# Reading a nanobody interface, substitution by substitution

The starting design is a nanobody (VHH) set against a dinitrogenase iron-molybdenum cofactor biosynthesis domain-containing protein from Archaeoglobales. All structures and binding effects here are computed, not measured.

Target sequence: MRIAATTLKGGIDDIVTPQFGRTATFTIVDYDGGVKNVEVVENRAASQSSGAGIAAAQMLVDKKVEVLLTGHVGPKAMNVLRAAGIRAFVAEGLRVRDAVEKLLKGELEEITAPSSGMGKGMGRGMGGGRGRGMGGGMGGGRWR

Starting nanobody: EVQLVESGGGLVQAGGSLRLSCVASGISIERYVLAWYRQPPGNERDWVATIIGGHPFYADSVKGRFTVSRDNAKNTLYLQMNSLEPEDTATYYCWDQRNKIWGQGTLVTVSS

Here is the predicted structure of the unmutated complex.
């Protein structure tokens, strides 16, 4: 399986970065019963004024990547990844090595919509209105 | 509603084989990361195998003996277990990462 991770310097021991389209490098891992190859690829799209996410996604398609490890994916990039059958997972802050291991165990959250990397079961319920109280808190009904 | 129902467990002699099934409802297994875990008596759940985008992956302890597969038409995940050993005795669970759902489990007992 060909796995790409968003990285800074790159390599299996580098940290997965949060941004997809503007990451400095991609670390591409060939995994088959173990790590078979590690390739570091510069993301030339990172400096584009616009369309960086789309260009980065197309580069992963051209590299025949099947799985993406990152933090967040913009809407247009997500459309490219989805159309190509590239599945994306939340792994920001993990070493690439550790992110691959968690992926294989089904422990990573899949990114199915743009900016869907939020955890779940959060006690704050920030995805919801605080609604308390619709009047409760700073997000009270009057400004939300 | 998402449900995972395991079946195919039982008593088998060491060196024998079993095939486990996990029938999913409420999801399409083709689009989900599904995994097999097992819980030996008195122990924690251990990862066994996962299928991602049609690629199988295995714990070192089961490589070459176990095969994970899926039938998308039947919405079923399989675990073929060959060359069973007494240490394979466990309750086997299907896991859906996206919905955080376990099946009820199926008991496998391997007698020496």
């Amino acid at each position: 399986m060909r796995i790409a991770a968003t990285t800074l310097k790159g390599g299996i021991d580098d940290i997965v970065t949060p941004q997809f389209g503007r990451t400095a490098t991609f670390t591409i891992v060939d995994y088959d019963g173990g790590v078979k190859n590690v390739e570091v690829v510069e993301n030339r799209a990172a400096s584009q004024s616009s369309g960086a996410g789309i260009a980065a996604a197309q580069m992963l398609v051209d590299k025949k990547v099947e799985v993406l490890l990152t933090g967040h994916v913009g809407p247009k990039a997500m459309n490219v990844l989805r159309a190509a059958g590239i599945r994306a997972f939340v792994a920001e802050g993990l070493r690439v090595r550790d992110a691959v291991e968690k992926l294989l165990k089904g422990e990573l959250e899949e990114i199915t919509a743009p900016s869907s990397g939020m955890g779940k079961g959060m006690g704050r319920g920030m995805g919801g209105g605080r609604g308390r109280g619709m009047g409760g808190g700073m997000g009270g009904g009057r400004w939300r | 509603e998402v449900q995972l129902v395991e079946s195919g467990g039982g008593l088998v002699q060491a060196g024998g084989s079993l095939r486990l099934s996990c029938v999913a409802s409420g999801i399409s297994i083709e689009r989900y990361v599904l995994a097999w875990y097992r819980q030996p008596p008195g122990n924690e759940r251990d990862w066994v195998a996962t299928i991602i985008g049609g690629h199988p992956f295995y714990a070192d302890s089961v490589k070459g003996r176990f095969t994970v597969s899926r039938d998308n038409a039947k919405n079923t995940l399989y675990l073929q277990m060959n060359s069973l050993e007494p240490e394979d005795t466990a309750t086997y669970y299907c896991w859906d990462q996206r919905n955080k759902i376990w099946g009820q489990g199926t008991l496998v007992t391997v007698s020496s």

Numbering is sequential along each chain, without an antibody scheme. The nanobody's CDR1 meets target strand residues Arg87 and Phe89. CDR2 lies against target Met1, Tyr31, Glu66 and the helix carrying Leu103 to Lys105, which the framework also touches. CDR3 follows the target loop from Gly106 to Glu110.

Each variant is compared with the reference, the best design so far.

## R31H + Y32F

Problem: What follows from changing these CDR1 neighbors?

Solution: The pair is predicted to be harmless, and the reference stays. Binder residue 31 hydrogen-bonds to target Arg87 through its backbone, which histidine can do as well as arginine. Binder Phe32, like the tyrosine, only grazes Arg87.

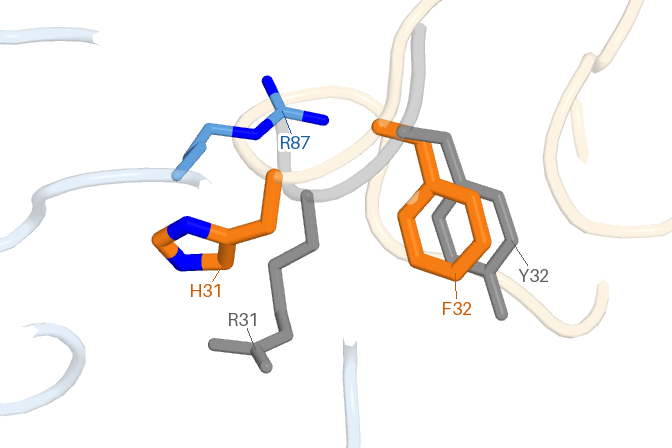
R31H + Y32F near target Arg87, with old side chains gray, new ones orange and target residues blue. In every panel, a dashed line is a polar contact in that particular model; some don't hold up in repeat predictions, and the text doesn't count them.

## T50D + R98K

Problem: How does an acid in CDR2 combine with lysine in CDR3?

Solution: The variant is a far poorer predicted binder and is dropped. No reliable pose emerges. In the reference, binder Thr50 packs against target Leu104 and hydrogen-bonds to its backbone, while binder Arg98 forms a salt bridge with target Glu110. Burying aspartate beside a leucine could be costly, though neither substitution is isolated.

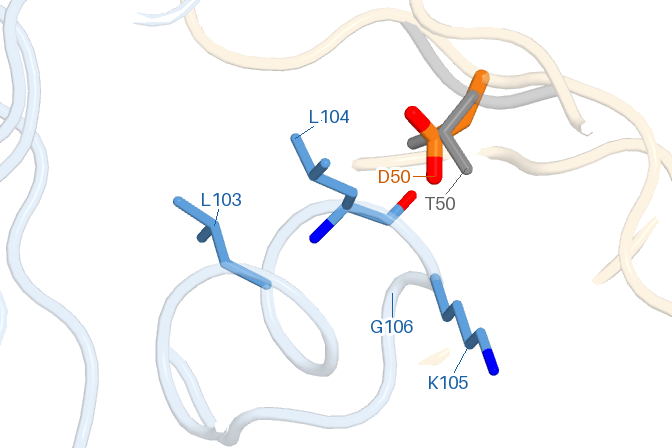
T50D superimposed beside target Leu103 to Gly106.

## V33T + F57Y

Problem: What does a hydroxyl do at each of these CDR1 and CDR2 positions?

Solution: The combination is predicted to be highly damaging, leaving no dependable pose, and is discarded. In the reference, binder Val33 rests on target Phe89, and binder Phe57 on target Met1, Tyr31 and Leu104. These largely nonpolar sites may accommodate hydroxyls poorly.

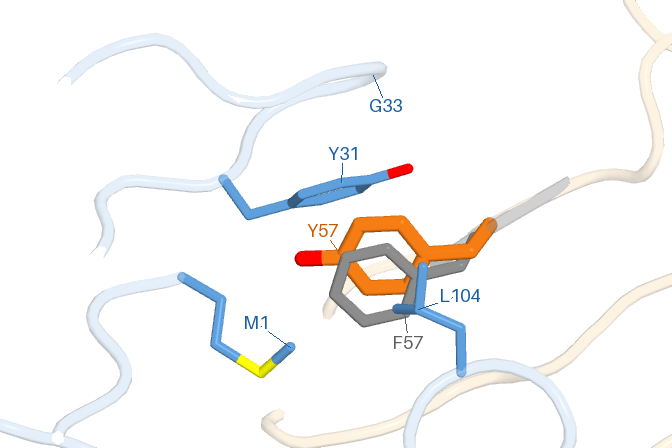
F57Y with target Met1, Tyr31, Gly33 and Leu104.

## S28I + Y32H

Problem: How does CDR1 fare with isoleucine and histidine?

Solution: The variant comes out ahead in the prediction and becomes the reference. The contacts do not explain why: binder residue 28 has no lasting target contact in either form, and residue 32 still just brushes target Arg87.

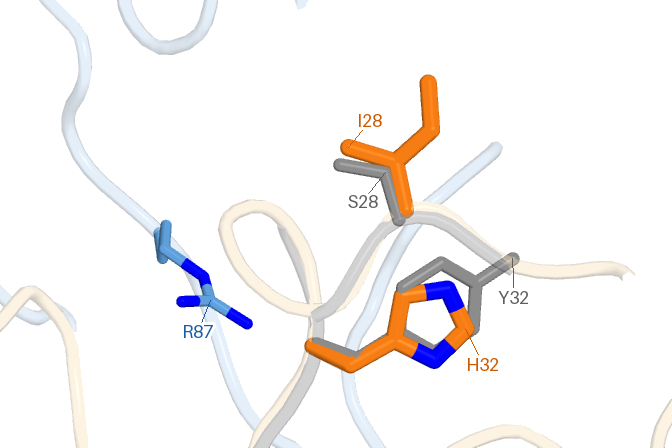
S28I + Y32H in superposition, with target Arg87.

## R31N + V33A + G53A + F57L

Problem: What happens when CDR1 and CDR2 change together?

Solution: The set is computed to be strongly unfavorable and is rejected. Binder Ala33 loses valine's contact with target Phe89, which binder Ile52 picks up in a shifted pose. Binder Asn31 keeps the backbone bond, Leu57 keeps phenylalanine's partners, and Ala53 makes only glancing contacts. Smaller side chains at 33 and 57 may fill the interface less well.

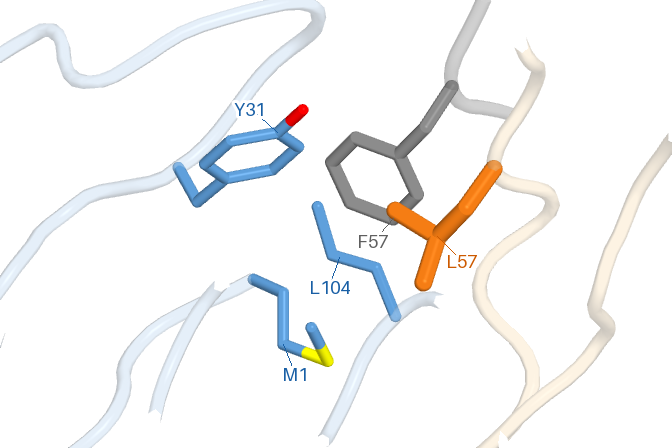
F57L with target Met1, Tyr31 and Leu104.

## H32W + H55K

Problem: Can these CDR1 and CDR2 histidines be exchanged?

Solution: This variant falls far behind in the prediction, so both histidines stay. Binder His55 packs on target Met1 and hydrogen-bonds to Glu66. Lysine makes a salt bridge with Glu66 but loses the packing, which the ring may supply better. Binder Trp32 hardly reaches target Arg87, and as the pose moves, binder Ile52 meets target Leu104.

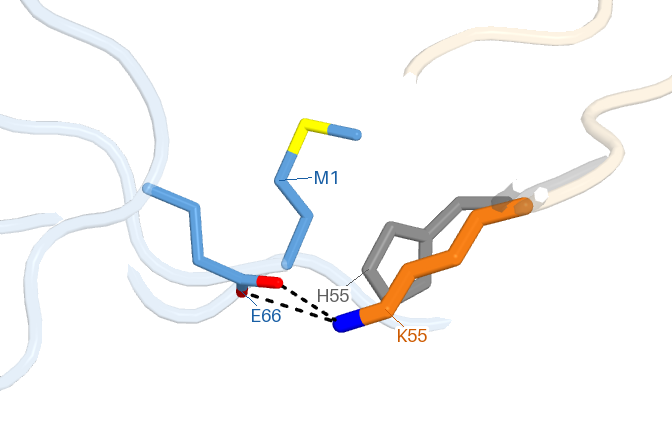
H55K with target Met1 and Glu66.

## I52L + Q97E

Problem: What comes of leucine in CDR2 and glutamate in CDR3?

Solution: The pair is predicted to be helpful, and both substitutions are carried forward. Binder Leu52 keeps isoleucine's packing on target Met1 and Leu103. Binder Glu97 still lies along target Gly106, Leu108 and Glu109, but its hydrogen bond moves from the backbone of Leu108 to that of Glu109. The adjusted pose may fit better, through either change.

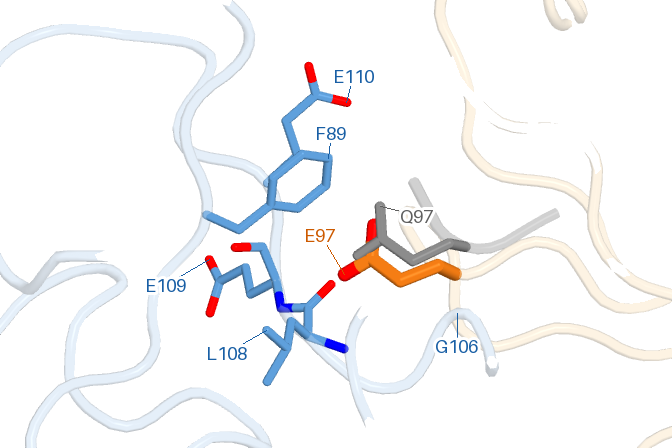
Q97E with target Phe89, Gly106 and Leu108 to Glu110.

## T50S + E97Y

Problem: How do a smaller CDR2 residue and a larger CDR3 residue fare?

Solution: They are predicted to be very harmful and are not kept. No trustworthy pose is found. Serine lacks the methyl group that may help binder Thr50 pack on target Leu104, while tyrosine could crowd the target loop that binder Glu97 follows.

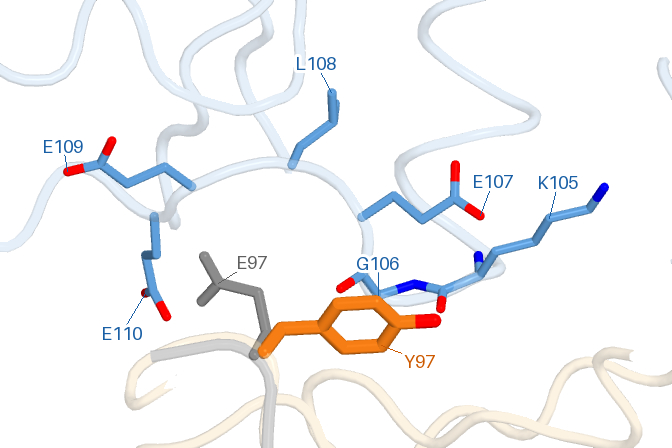
E97Y superimposed beside target Lys105 to Glu110.

## G53A + P56T

Problem: What if CDR2 gives up a glycine and a proline?

Solution: The result is a better predicted binder and the new reference. Binder residue 53 still only skims target Arg87, and residue 56 makes no stable contact. The pose shifts, and binder Glu97 loses its bond to the target Glu109 backbone. Altered loop flexibility might help, but the contacts offer no explanation.

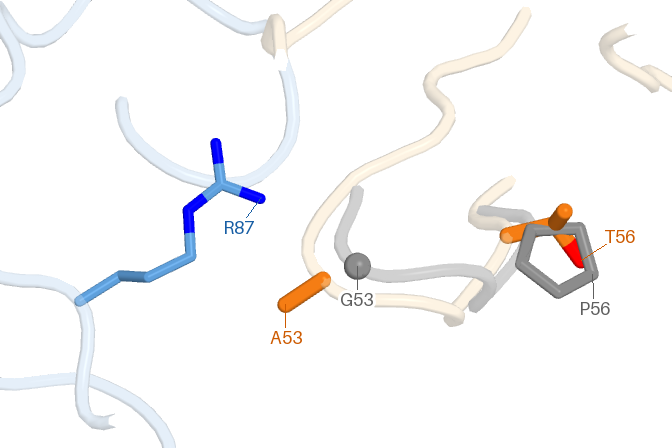
G53A + P56T in superposition, with target Arg87.

## T50I + R98Y

Problem: How do isoleucine in CDR2 and tyrosine in CDR3 compare?

Solution: The variant is computed to be sharply unfavorable, lacks a credible pose and is set aside. Isoleucine has no hydroxyl to continue binder Thr50's bond to target Leu104. Tyrosine cannot form a salt bridge with target Glu110 as binder Arg98 does, and may disturb its packing on target Thr112. Either could matter.

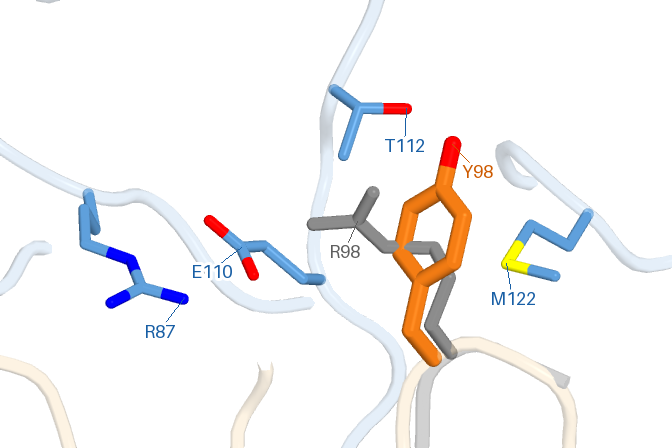
R98Y superimposed beside target Arg87, Glu110, Thr112 and Met122.

## A35V + R98K

Problem: What does valine in CDR1 do alongside lysine in CDR3?

Solution: The pair is predicted to be tolerated, leaving the reference unchanged. Binder Lys98 loses the salt bridge to target Glu110 but also escapes the like charge of Arg87. Binder Val35 packs against target Lys105, which alanine scarcely reached. In the shifted pose, binder Trp47 bonds to the target Leu104 backbone, and binder Glu97 switches from the Glu110 backbone to that of Glu109. Gains may offset losses.

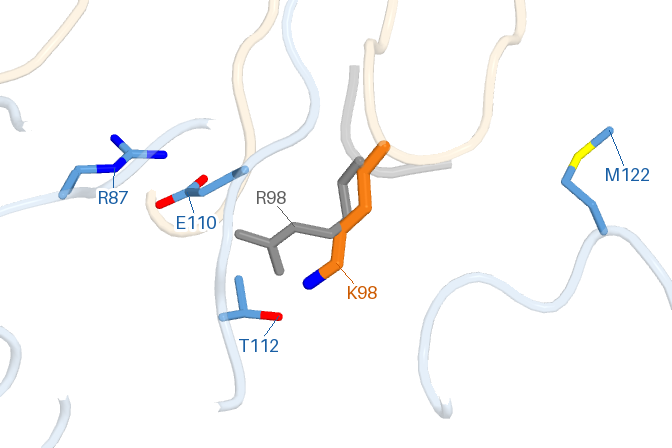
R98K with target Arg87, Glu110, Thr112 and Met122.

## E30G + R31D + A53G + K100R

Problem: What is the effect of substitutions across all three CDRs?

Solution: The set is predicted to be advantageous and becomes the reference. Binder Arg100 hydrogen-bonds to the backbone of target Gly123, despite nearby Arg124, where lysine had only fleeting contacts. Binder Asp31 keeps the backbone bond to target Arg87 and may suit its charge. Binder residues 30 and 53 remain peripheral, and Leu52 leaves target Met1 as the pose shifts. No single substitution can be credited.

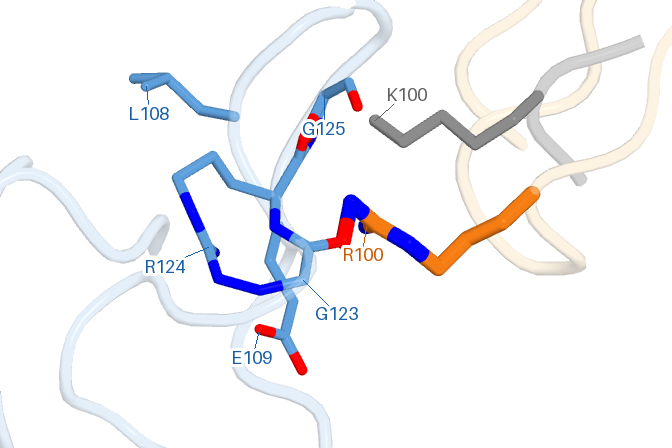
K100R with target Leu108, Glu109 and Gly123 to Gly125.

## G54P + H55Y + E97Q + N99S

Problem: How does this reworking of CDR2 and CDR3 fare?

Solution: It comes out about level in the prediction, so the reference stands. Binder Tyr55 preserves histidine's contacts with target Met1 and Glu66 and adds packing on Glu66. Binder Gln97 bonds to the target Leu108 backbone instead of Glu110's, removing a like-charge pairing. Binder residues 54 and 99 stay unengaged, while Arg98 leaves target Thr112.

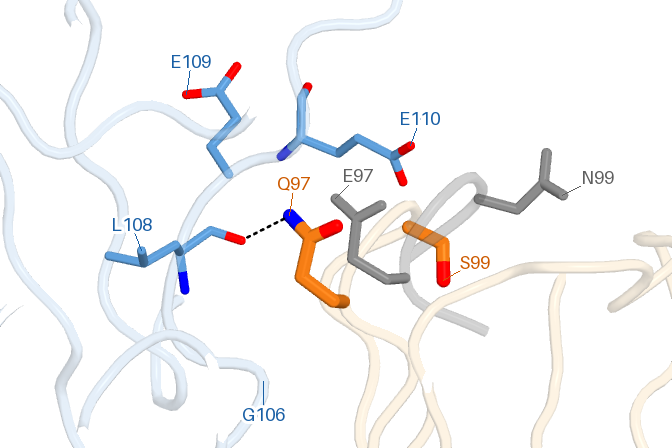
E97Q + N99S with target Gly106 and Leu108 to Glu110.

## T50F + F57M

Problem: What if CDR2 gains a ring at one position and loses one at another?

Solution: The prediction puts the variant far behind, with no settled pose, and it is dropped. Binder Phe50 cannot make threonine's side-chain hydrogen bond and may crowd target Leu104. Flexible Met57 may cover target Met1, Tyr31 and Leu104 less well than a flat ring.

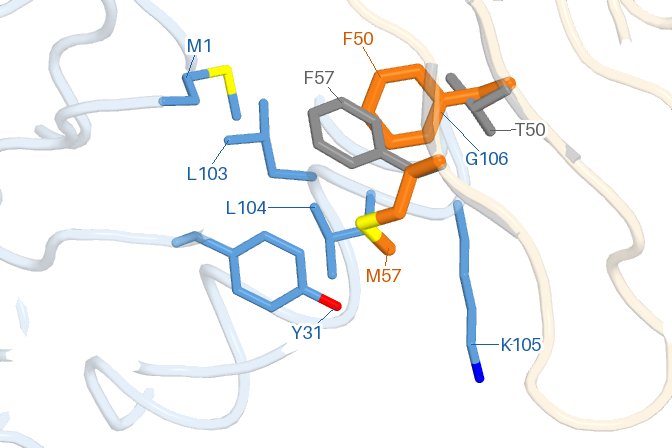
T50F + F57M superimposed beside target Met1, Tyr31 and Leu103 to Gly106.

## V33A + R98K

Problem: How does lysine in CDR3 combine with alanine in CDR1?

Solution: This is a much poorer predicted binder and is rejected. Binder Ala33 no longer packs on target Phe89, and binder Lys98 loses the bridge to target Glu110. In the shifted pose, new contacts from binder His55 and Glu97 do not compensate. Because R98K was tolerated alongside A35V, suspicion falls on V33A, though the backgrounds differ.

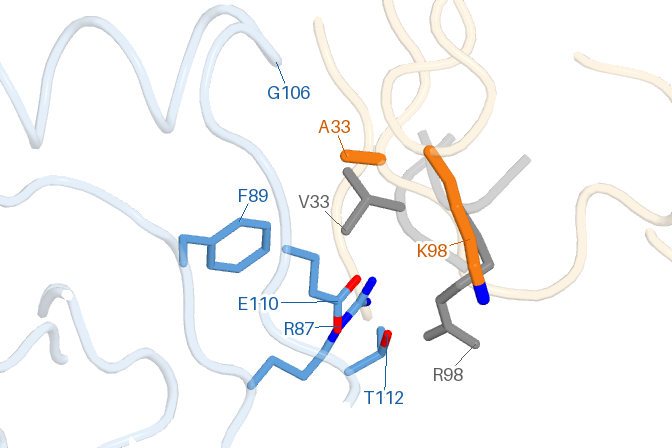
V33A + R98K with target Arg87, Phe89, Gly106, Glu110 and Thr112.

## What this target wants

The best design carries S28I + E30G + R31D + Y32H + I52L + P56T + Q97E + K100R. It is a far better predicted binder than the start, with a confidently modelled interface.

Best nanobody: EVQLVESGGGLVQAGGSLRLSCVASGIIIGDHVLAWYRQPPGNERDWVATILGGHTFYADSVKGRFTVSRDNAKNTLYLQMNSLEPEDTATYYCWDERNRIWGQGTLVTVSS

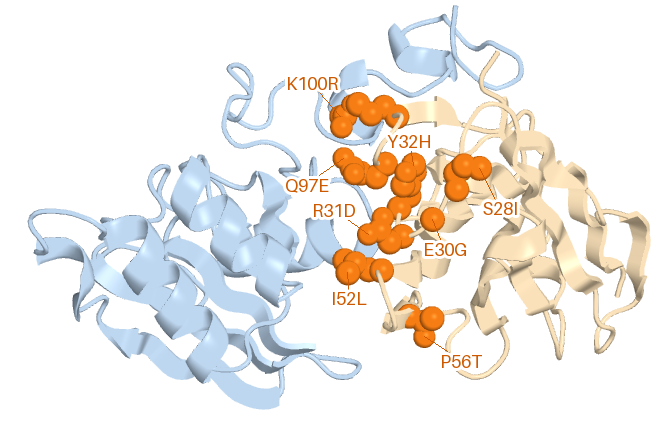
The whole complex, with the target pale blue, the binder pale orange and side chains that differ from the start as orange spheres.

The predictions favor a close-fitting, largely nonpolar center: binder Val33 on target Phe89, Leu52 on Phe89 and Leu103, and Phe57 on Met1, Tyr31 and Leu104. Binder Thr50 offers target Leu104 both packing and a hydrogen bond. At binder position 55, a hydrogen-bonding ring, histidine or tyrosine, suits target Met1 and Glu66.

They also favor bonds to the target backbone, from binder Tyr37, Trp95, glutamate or glutamine at 97, and Arg100. Binder Trp47 packs on target Leu104 and Lys105, and Trp102 on Met126 and Trp143. Binder position 31 bonds through its own backbone and accepts varied side chains.

The predictions argue against replacing binder Val33, Thr50 or Phe57, or giving up Arg98's salt bridge without compensation. Every variant altering 33, 50 or 57 falls far behind, although each also carries other substitutions.